The target is a DUF2218 domain-containing protein from Caulobacteraceae. Its binding site is mostly helical, mixing positively charged side chains with histidines, a glutamine and phenylalanines.

Target sequence: MTPQRPSRPSEEQATMESHARVATDKAARYMIQLAKHWSHKFDVRYDEASAHFPLPLGLCRMTAHADSLDITVEAVDQEGLARLEDVVAKHLDRFAFREGELKYGWTREA

The starting design is a helical minibinder of 84 residues: MRRRRRRRRLRRILLAVLDFFIRILERIKGIGSARTRRFIDYLYEQKEMVERGAVPPEVIADDLEYLAEDAREELERARRRLRR

Binder helix 2 lies mainly against target R94, F97 and R98, the following loop meets target H40, and helix 3 runs past target H37, K36, Q33 and R29. All structures and effects described here come from computation, and none from experiment. Each binder mutant is compared with the parent sequence, meaning the best design so far, and only an improvement is carried forward.

## R6F/L67Y

What does R6F/L67Y do, when neither R6 in helix 1 nor L67 in helix 3 has a steady contact with the target?

Predicted binding is improved, and this mutant becomes the parent sequence. F6 makes no steady contact, and Y67 only grazes target Q33. Binder D62 gains packing against target K36, while binder M49 and D70 lose theirs against target H37 and R98. These contacts do not clearly explain the gain, and neither mutation can be credited alone.

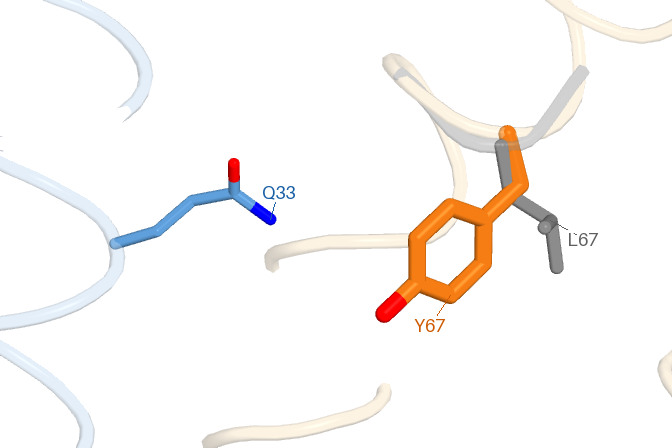
L67Y beside target Q33, with the old side chain in gray, the new one in orange and the target in blue. Only one of the repeated predictions is pictured each time, with dashes for its possible hydrogen bonds; the text follows the consensus of the predictions, so the two can differ.

## R52E

R52, in binder helix 2, has no lasting partner on the target. Does reversing its charge with R52E matter?

The mutation is predicted to be very harmful. E52 has no partner either, so direct contacts offer no explanation. The reversal may upset the charge balance within the binder.

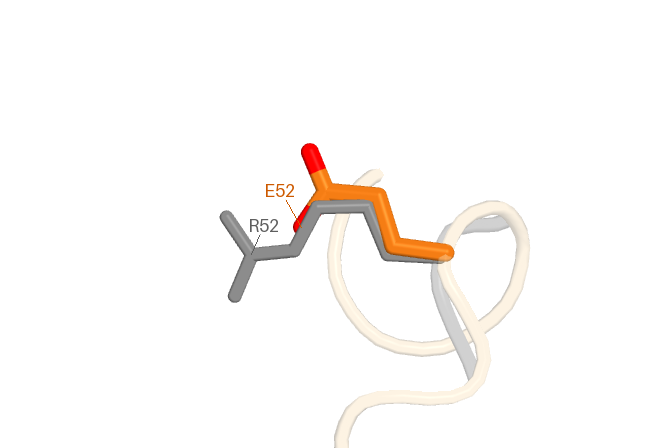
R52E, with no target residue near enough to draw.

## Y42V

Binder Y42, in helix 2, rests against target R94, F95 and F97. How does the smaller side chain of Y42V fare?

Predicted binding is improved, so Y42V joins R6F/L67Y in the parent sequence. V42 still touches target R94 and F97, though not F95. Binder Y67 now reaches target F97 and the backbone of binder A54 hydrogen-bonds to target H40, while binder D63 loses packing against target Q33. A compact nonpolar residue may let its neighbours settle better onto the site.

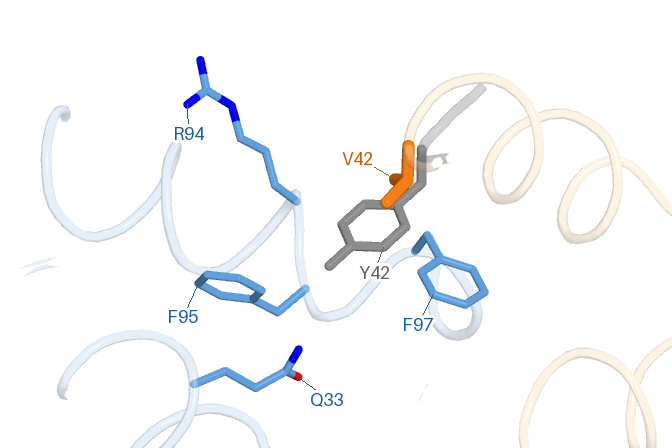
Y42V among target Q33, R94, F95 and F97.

## R23A

What follows from R23A, which shortens a helix 1 arginine that has no regular contact with the target?

Predicted binding is greatly reduced. A23 makes no contact either, but the binder shifts: its R35 loses packing against target R98, and its D70 loses both packing against target F97 and the salt bridge to R98. R23 may support the interface indirectly, through the binder's fold.

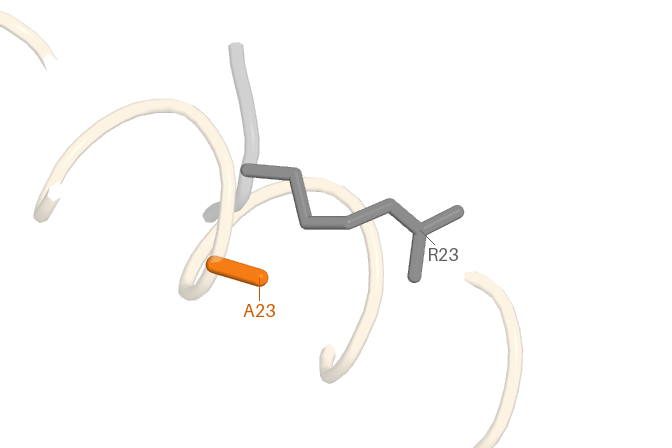
R23A, with the old binder laid onto the new pose and no target residue close enough to show.

## R35L/E73K

Binder R35, in helix 2, lies against target F97 and R98 and hydrogen-bonds to the R98 backbone, while binder E73, in helix 3, just brushes R98. What is the effect of R35L/E73K?

The pair is predicted to be harmful. Both new side chains touch target R98, binder R38 gains a hydrogen bond to the target G100 backbone, and binder E74 forms a salt bridge with R98. Leucine's inability to replace the R35 hydrogen bond, or lysine's positive charge beside an arginine, may outweigh those gains.

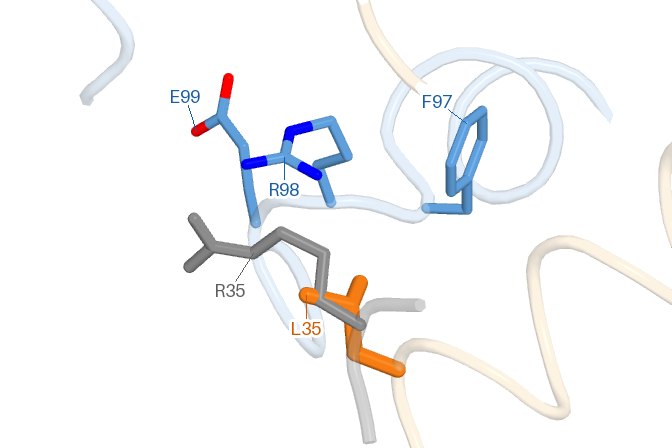
R35L beside target F97, R98 and E99.

## R38W

Binder R38, in helix 2, hydrogen-bonds to the backbone of target F97 and leans on F97 and G100. How does R38W compare?

Predicted binding is sharply reduced. W38 lies against target D93 and F97, and the binder changes position. The likely cost is the backbone hydrogen bond, which suits arginine's long, flexible side chain.

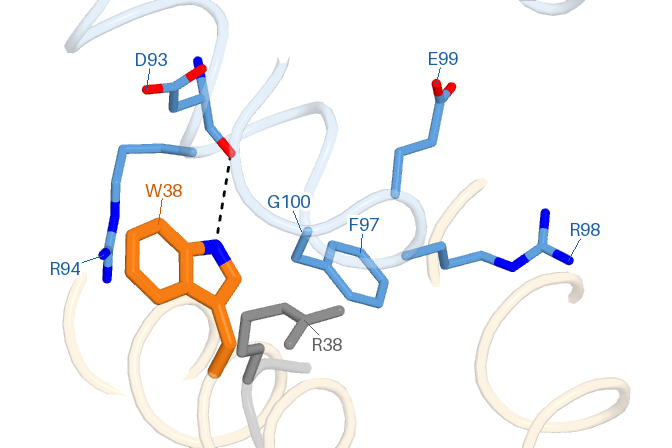
R38W with target D93, R94, F97, R98, E99 and G100.

## F39Y/D63Q

Binder F39, in helix 2, touches target F97, and binder D63, in helix 3, hydrogen-bonds to target Q33 and H37. What happens with F39Y/D63Q?

Together they are predicted to be very harmful. Y39 keeps the F97 contact, and Q63 bonds to the side chain and backbone of Q33 but not to H37. Binder E69 gains a salt bridge to target R29, yet binder V42, A54 and V59 lose contacts with target F97, H40 and K36, respectively. The longer glutamine may unsettle the fit, although the added hydroxyl of Y39 could contribute.

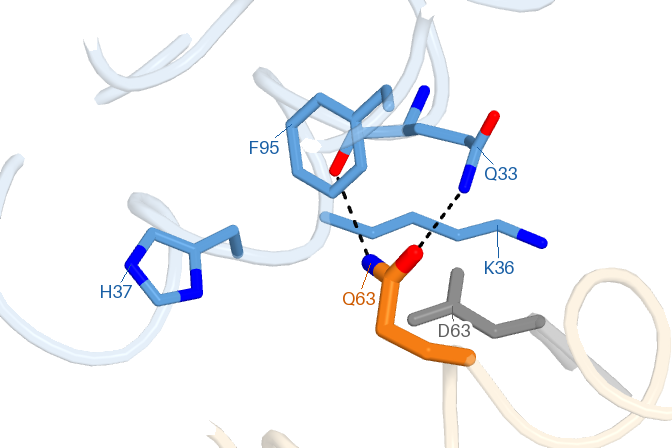
D63Q among target Q33, K36, H37 and F95.

## R35I/M49Y

What does R35I/M49Y do to helix 2, where R35 engages target F97 and R98 and M49 rests on target H37?

Predicted binding is greatly reduced, and the binder cannot be placed reliably on the target. Isoleucine cannot make arginine's side-chain hydrogen bond, and a rigid tyrosine may fit less easily than methionine, but the two effects cannot be separated.

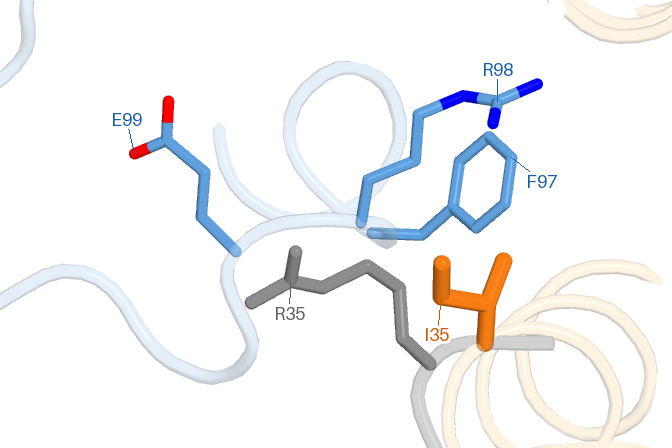
R35I near target F97, R98 and E99.

## Y44R/E48R

Neither Y44 nor E48, both in binder helix 2, has a steady target contact. Does the added positive charge of Y44R/E48R make a difference?

Predicted binding is essentially unchanged, and the parent sequence stays as it is. Neither arginine engages the target. Binder M49 and D63 gain packing against target R94 and Q33, while binder Y67 leaves target F97. The pair probably appears harmless because both positions lie outside the interface.

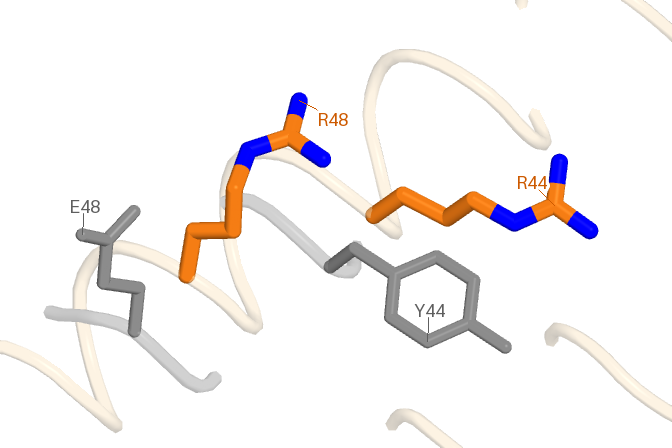
Y44R/E48R, with no target residue within drawing distance.

## V42N/D70N

Binder V42 touches target R94 and F97. Binder D70, in helix 3, forms salt bridges with target R29 and R98 and lies against F97 and R98. What comes of V42N/D70N?

This mutant has much reduced predicted binding and no dependable bound arrangement. N42 makes a nonpolar contact polar, and N70 removes the negative charge between two target arginines. Either could be responsible.

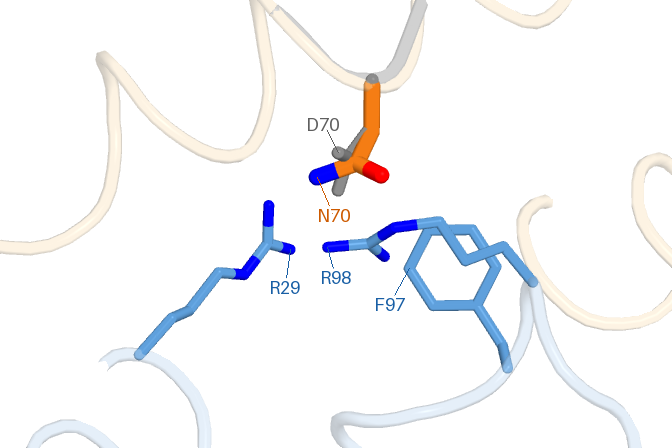
D70N, laid onto the parent's pose, with target R29, F97 and R98.

## P56A

P56, in the binder loop between helices 2 and 3, sits against target H40. How does P56A fare?

It is predicted to be very harmful. A56 has no steady contact, binder V55 also loses target H40, and binder Y67 loses target F97. Proline's ring probably provides a packing surface while holding the loop in shape.

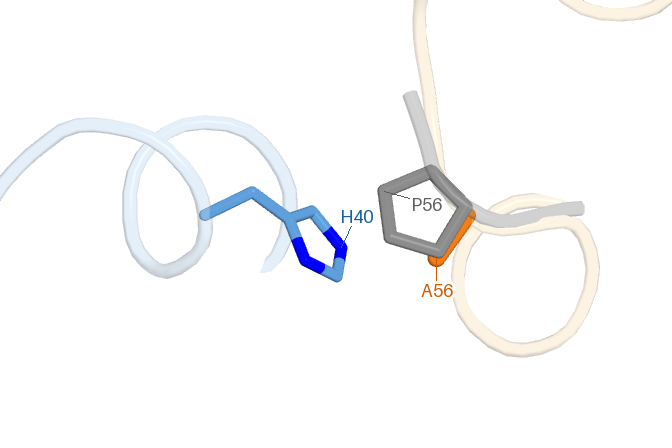
P56A beside target H40.

## R38W/F39V

Binder R38 and F39 both touch target F97, and R38 also bonds to its backbone and reaches target G100. What does R38W/F39V do?

Predicted binding is severely reduced, with no trustworthy model of the complex. R38W is already predicted to be very harmful alone, so it may account for much of this. Whether the smaller V39 adds to the damage is unresolved.

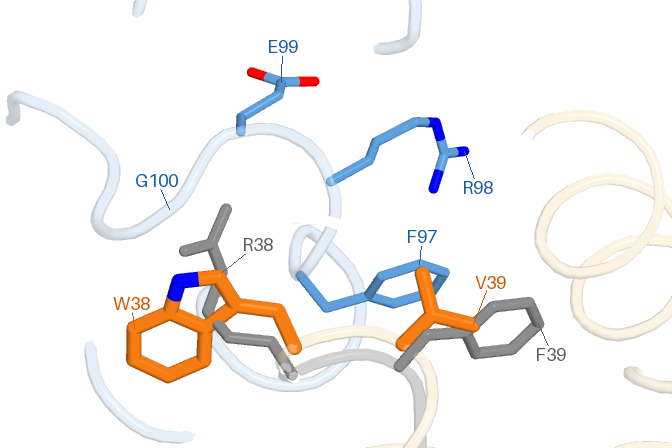
R38W/F39V, laid onto the parent's pose, with target F97, R98, E99 and G100.

## V42W/P56N

What happens when V42W/P56N replaces both the valine against target R94 and F97 and the proline against target H40?

The combination is predicted to be very harmful, and the binder's placement becomes uncertain. Tryptophan may be too bulky where valine outperforms tyrosine, and asparagine, like alanine, lacks the proline ring. Neither mutation is tested alone.

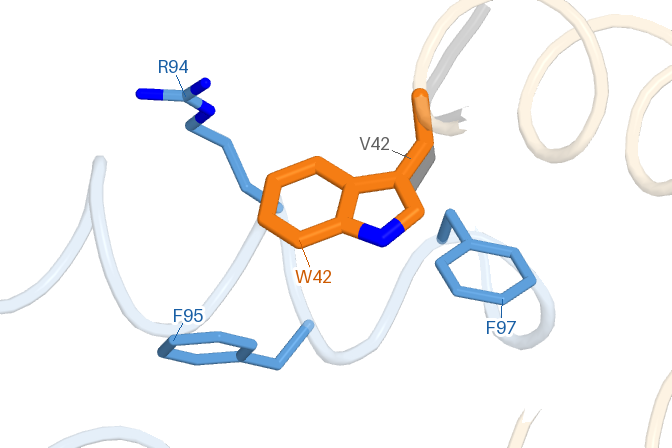
V42W among target R94, F95 and F97.

## D63T

Binder D63 hydrogen-bonds to target Q33 and H37. What is the effect of D63T, which keeps a small polar side chain?

Predicted binding is greatly reduced, and no reliable complex emerges. Threonine is neutral and branched, and probably cannot bridge both partners as the carboxylate does. That reading also fits the loss of the H37 bond with glutamine here.

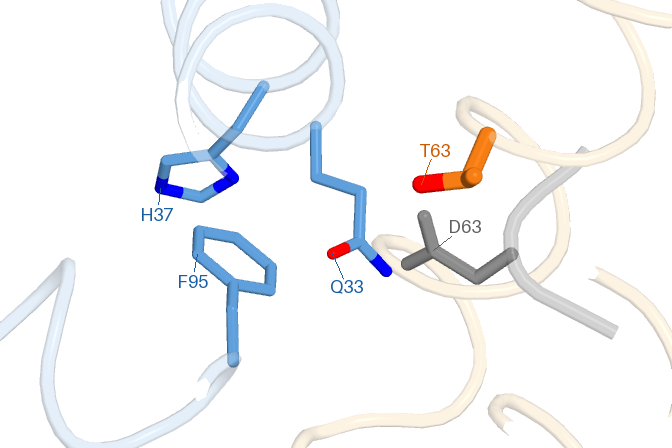
D63T with target Q33, H37 and F95.

## Q46D/E48R

In binder helix 2, Q46 only skims target H37 and E48 has no steady contact. How does Q46D/E48R turn out?

The pair is predicted to be very harmful. D46 gains a salt bridge to target R94, R48 stays unengaged, and binder Y67 loses target F97. Since E48R appears harmless alongside Y44R, Q46D is the likelier cause. Placing a charge at the interface may cost more in lost hydration than the salt bridge repays.

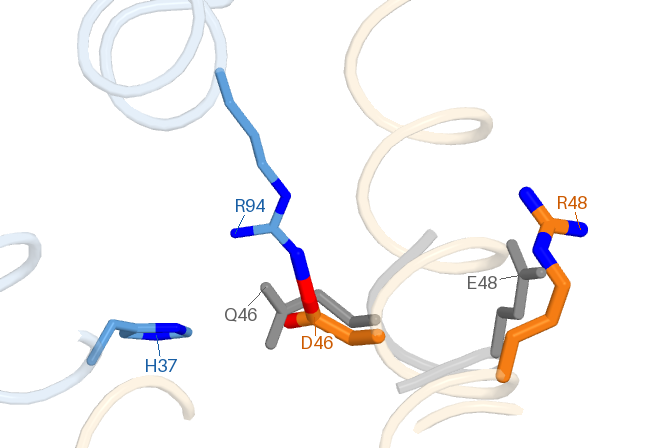
Q46D/E48R with target H37 and R94.

## D62E

Binder D62, in helix 3, lies against target K36 and forms a salt bridge with it. Does the extra methylene of D62E matter?

Predicted binding is reduced. E62 keeps both the packing and the salt bridge, so the contacts do not explain the drop. The longer, more flexible side chain may be costlier to hold in place.

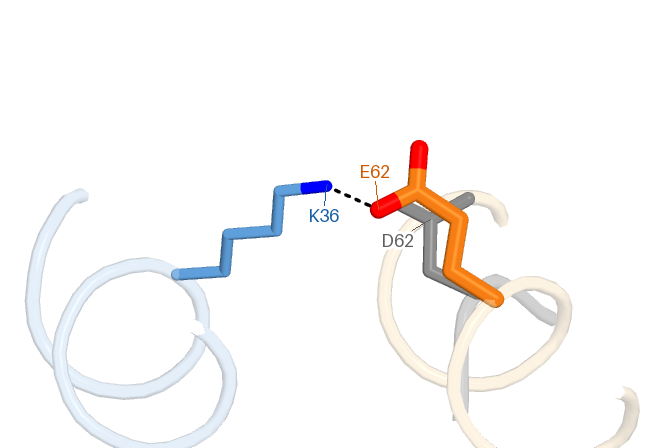
D62E beside target K36.

## Y66E/D70E

In helix 3, binder Y66 rests on target R29 and Q33, while binder D70 pairs with target R29 and R98 and touches F97. What does Y66E/D70E bring?

Predicted binding is strongly reduced, leaving no well-defined placement on the target. Negative charge might seem suited to these arginines, but E66 gives up an aromatic surface and E70 may put its charge in a poorer position. Their shares of the loss are unknown.

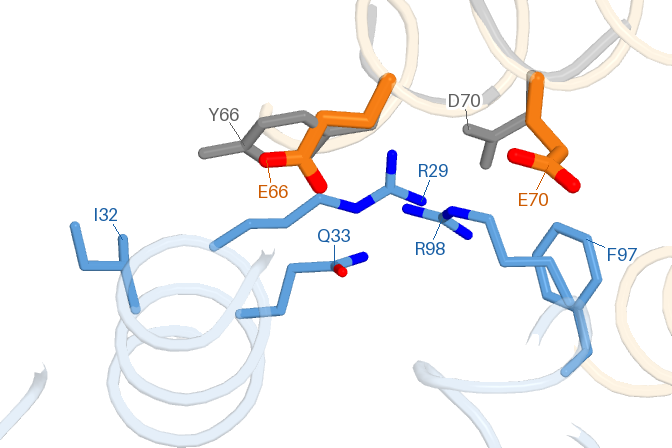
Y66E/D70E, laid onto the parent's pose, with target R29, I32, Q33, F97 and R98.

## R38V

How does the binder respond to R38V, which puts a short nonpolar residue where arginine touches target F97 and G100 and bonds to the F97 backbone?

The mutation is predicted to be very harmful. V38 makes only glancing contact with target R94 and F97. As both a large and a small hydrophobic replacement fare poorly, this position probably depends on arginine's reach and hydrogen bonding.

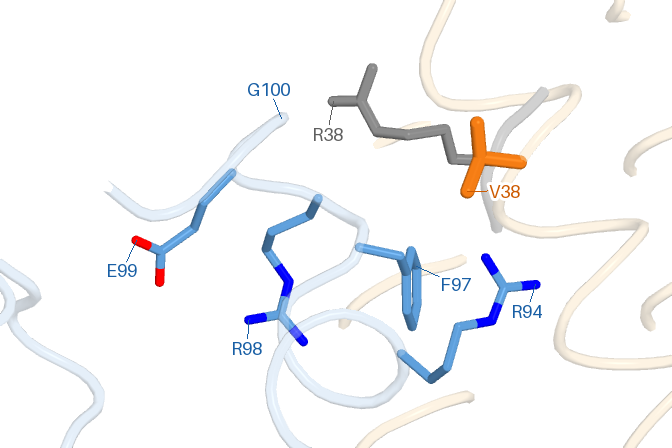
R38V with target R94, F97, R98, E99 and G100.

## Y66E/Y67F

Binder Y66 covers target R29 and Q33, and its neighbour Y67 touches target F97. What results from Y66E/Y67F?

Predicted binding is greatly reduced, and the complex is too uncertain to assign contacts. Both mutants containing Y66E behave this way, which suggests that the Y66 ring matters. Y66E is never tested alone, however, and losing the Y67 hydroxyl may also count.

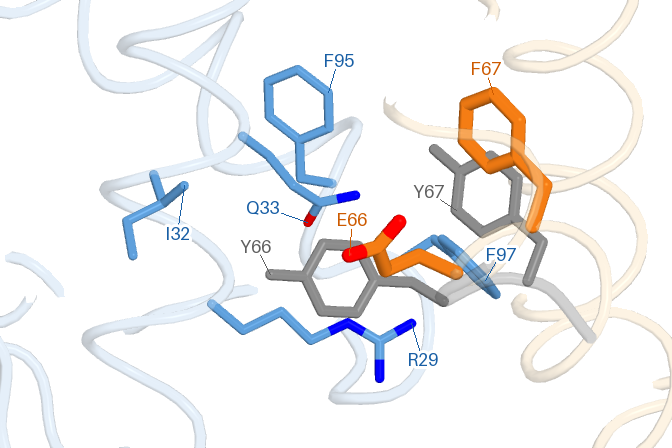
Y66E/Y67F, laid onto the parent's pose, with target R29, I32, Q33, F95 and F97.

## The design and its target

The best design carries R6F/Y42V/L67Y, and its predicted binding is greatly improved over the start, with a confidently modelled interface: MRRRRFRRRLRRILLAVLDFFIRILERIKGIGSARTRRFIDVLYEQKEMVERGAVPPEVIADDLEYYAEDAREELERARRRLRR

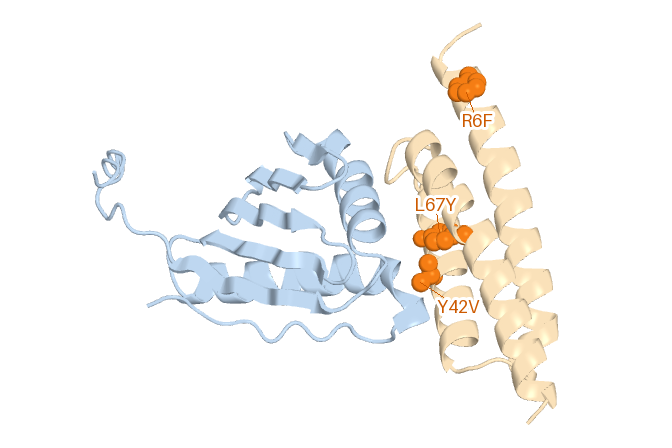
The whole final complex, with the target in pale blue, the binder in pale orange and the side chains changed by R6F/Y42V/L67Y as orange spheres.

What does this target want from a binder?

The predictions favor surrounding target F97 with nonpolar surface, supplied here by binder F39, Y67 and a compact valine at 42. Beside these, they favor arginine at binder position 38, and probably at 35, to hydrogen-bond to the backbone of target F97 and R98. In the binder loop, proline at 56 is preferred, meeting target H40 along with A54 and V55.

Along binder helix 3, they favor short acidic side chains: D62 for target K36, D63 for target Q33 and H37, and probably D70 between target R29 and R98. An aromatic ring at binder position 66, over target R29 and Q33, also seems preferred, though the evidence at 66 and 70 comes only from paired mutations.

The predictions argue against making the contacting arginines hydrophobic, lengthening or neutralizing these aspartates, and, less certainly, placing bulky or polar residues at 42 or an acid at 46. They also favor keeping binder R23 and R52, since a residue with no target contact is not necessarily free to change.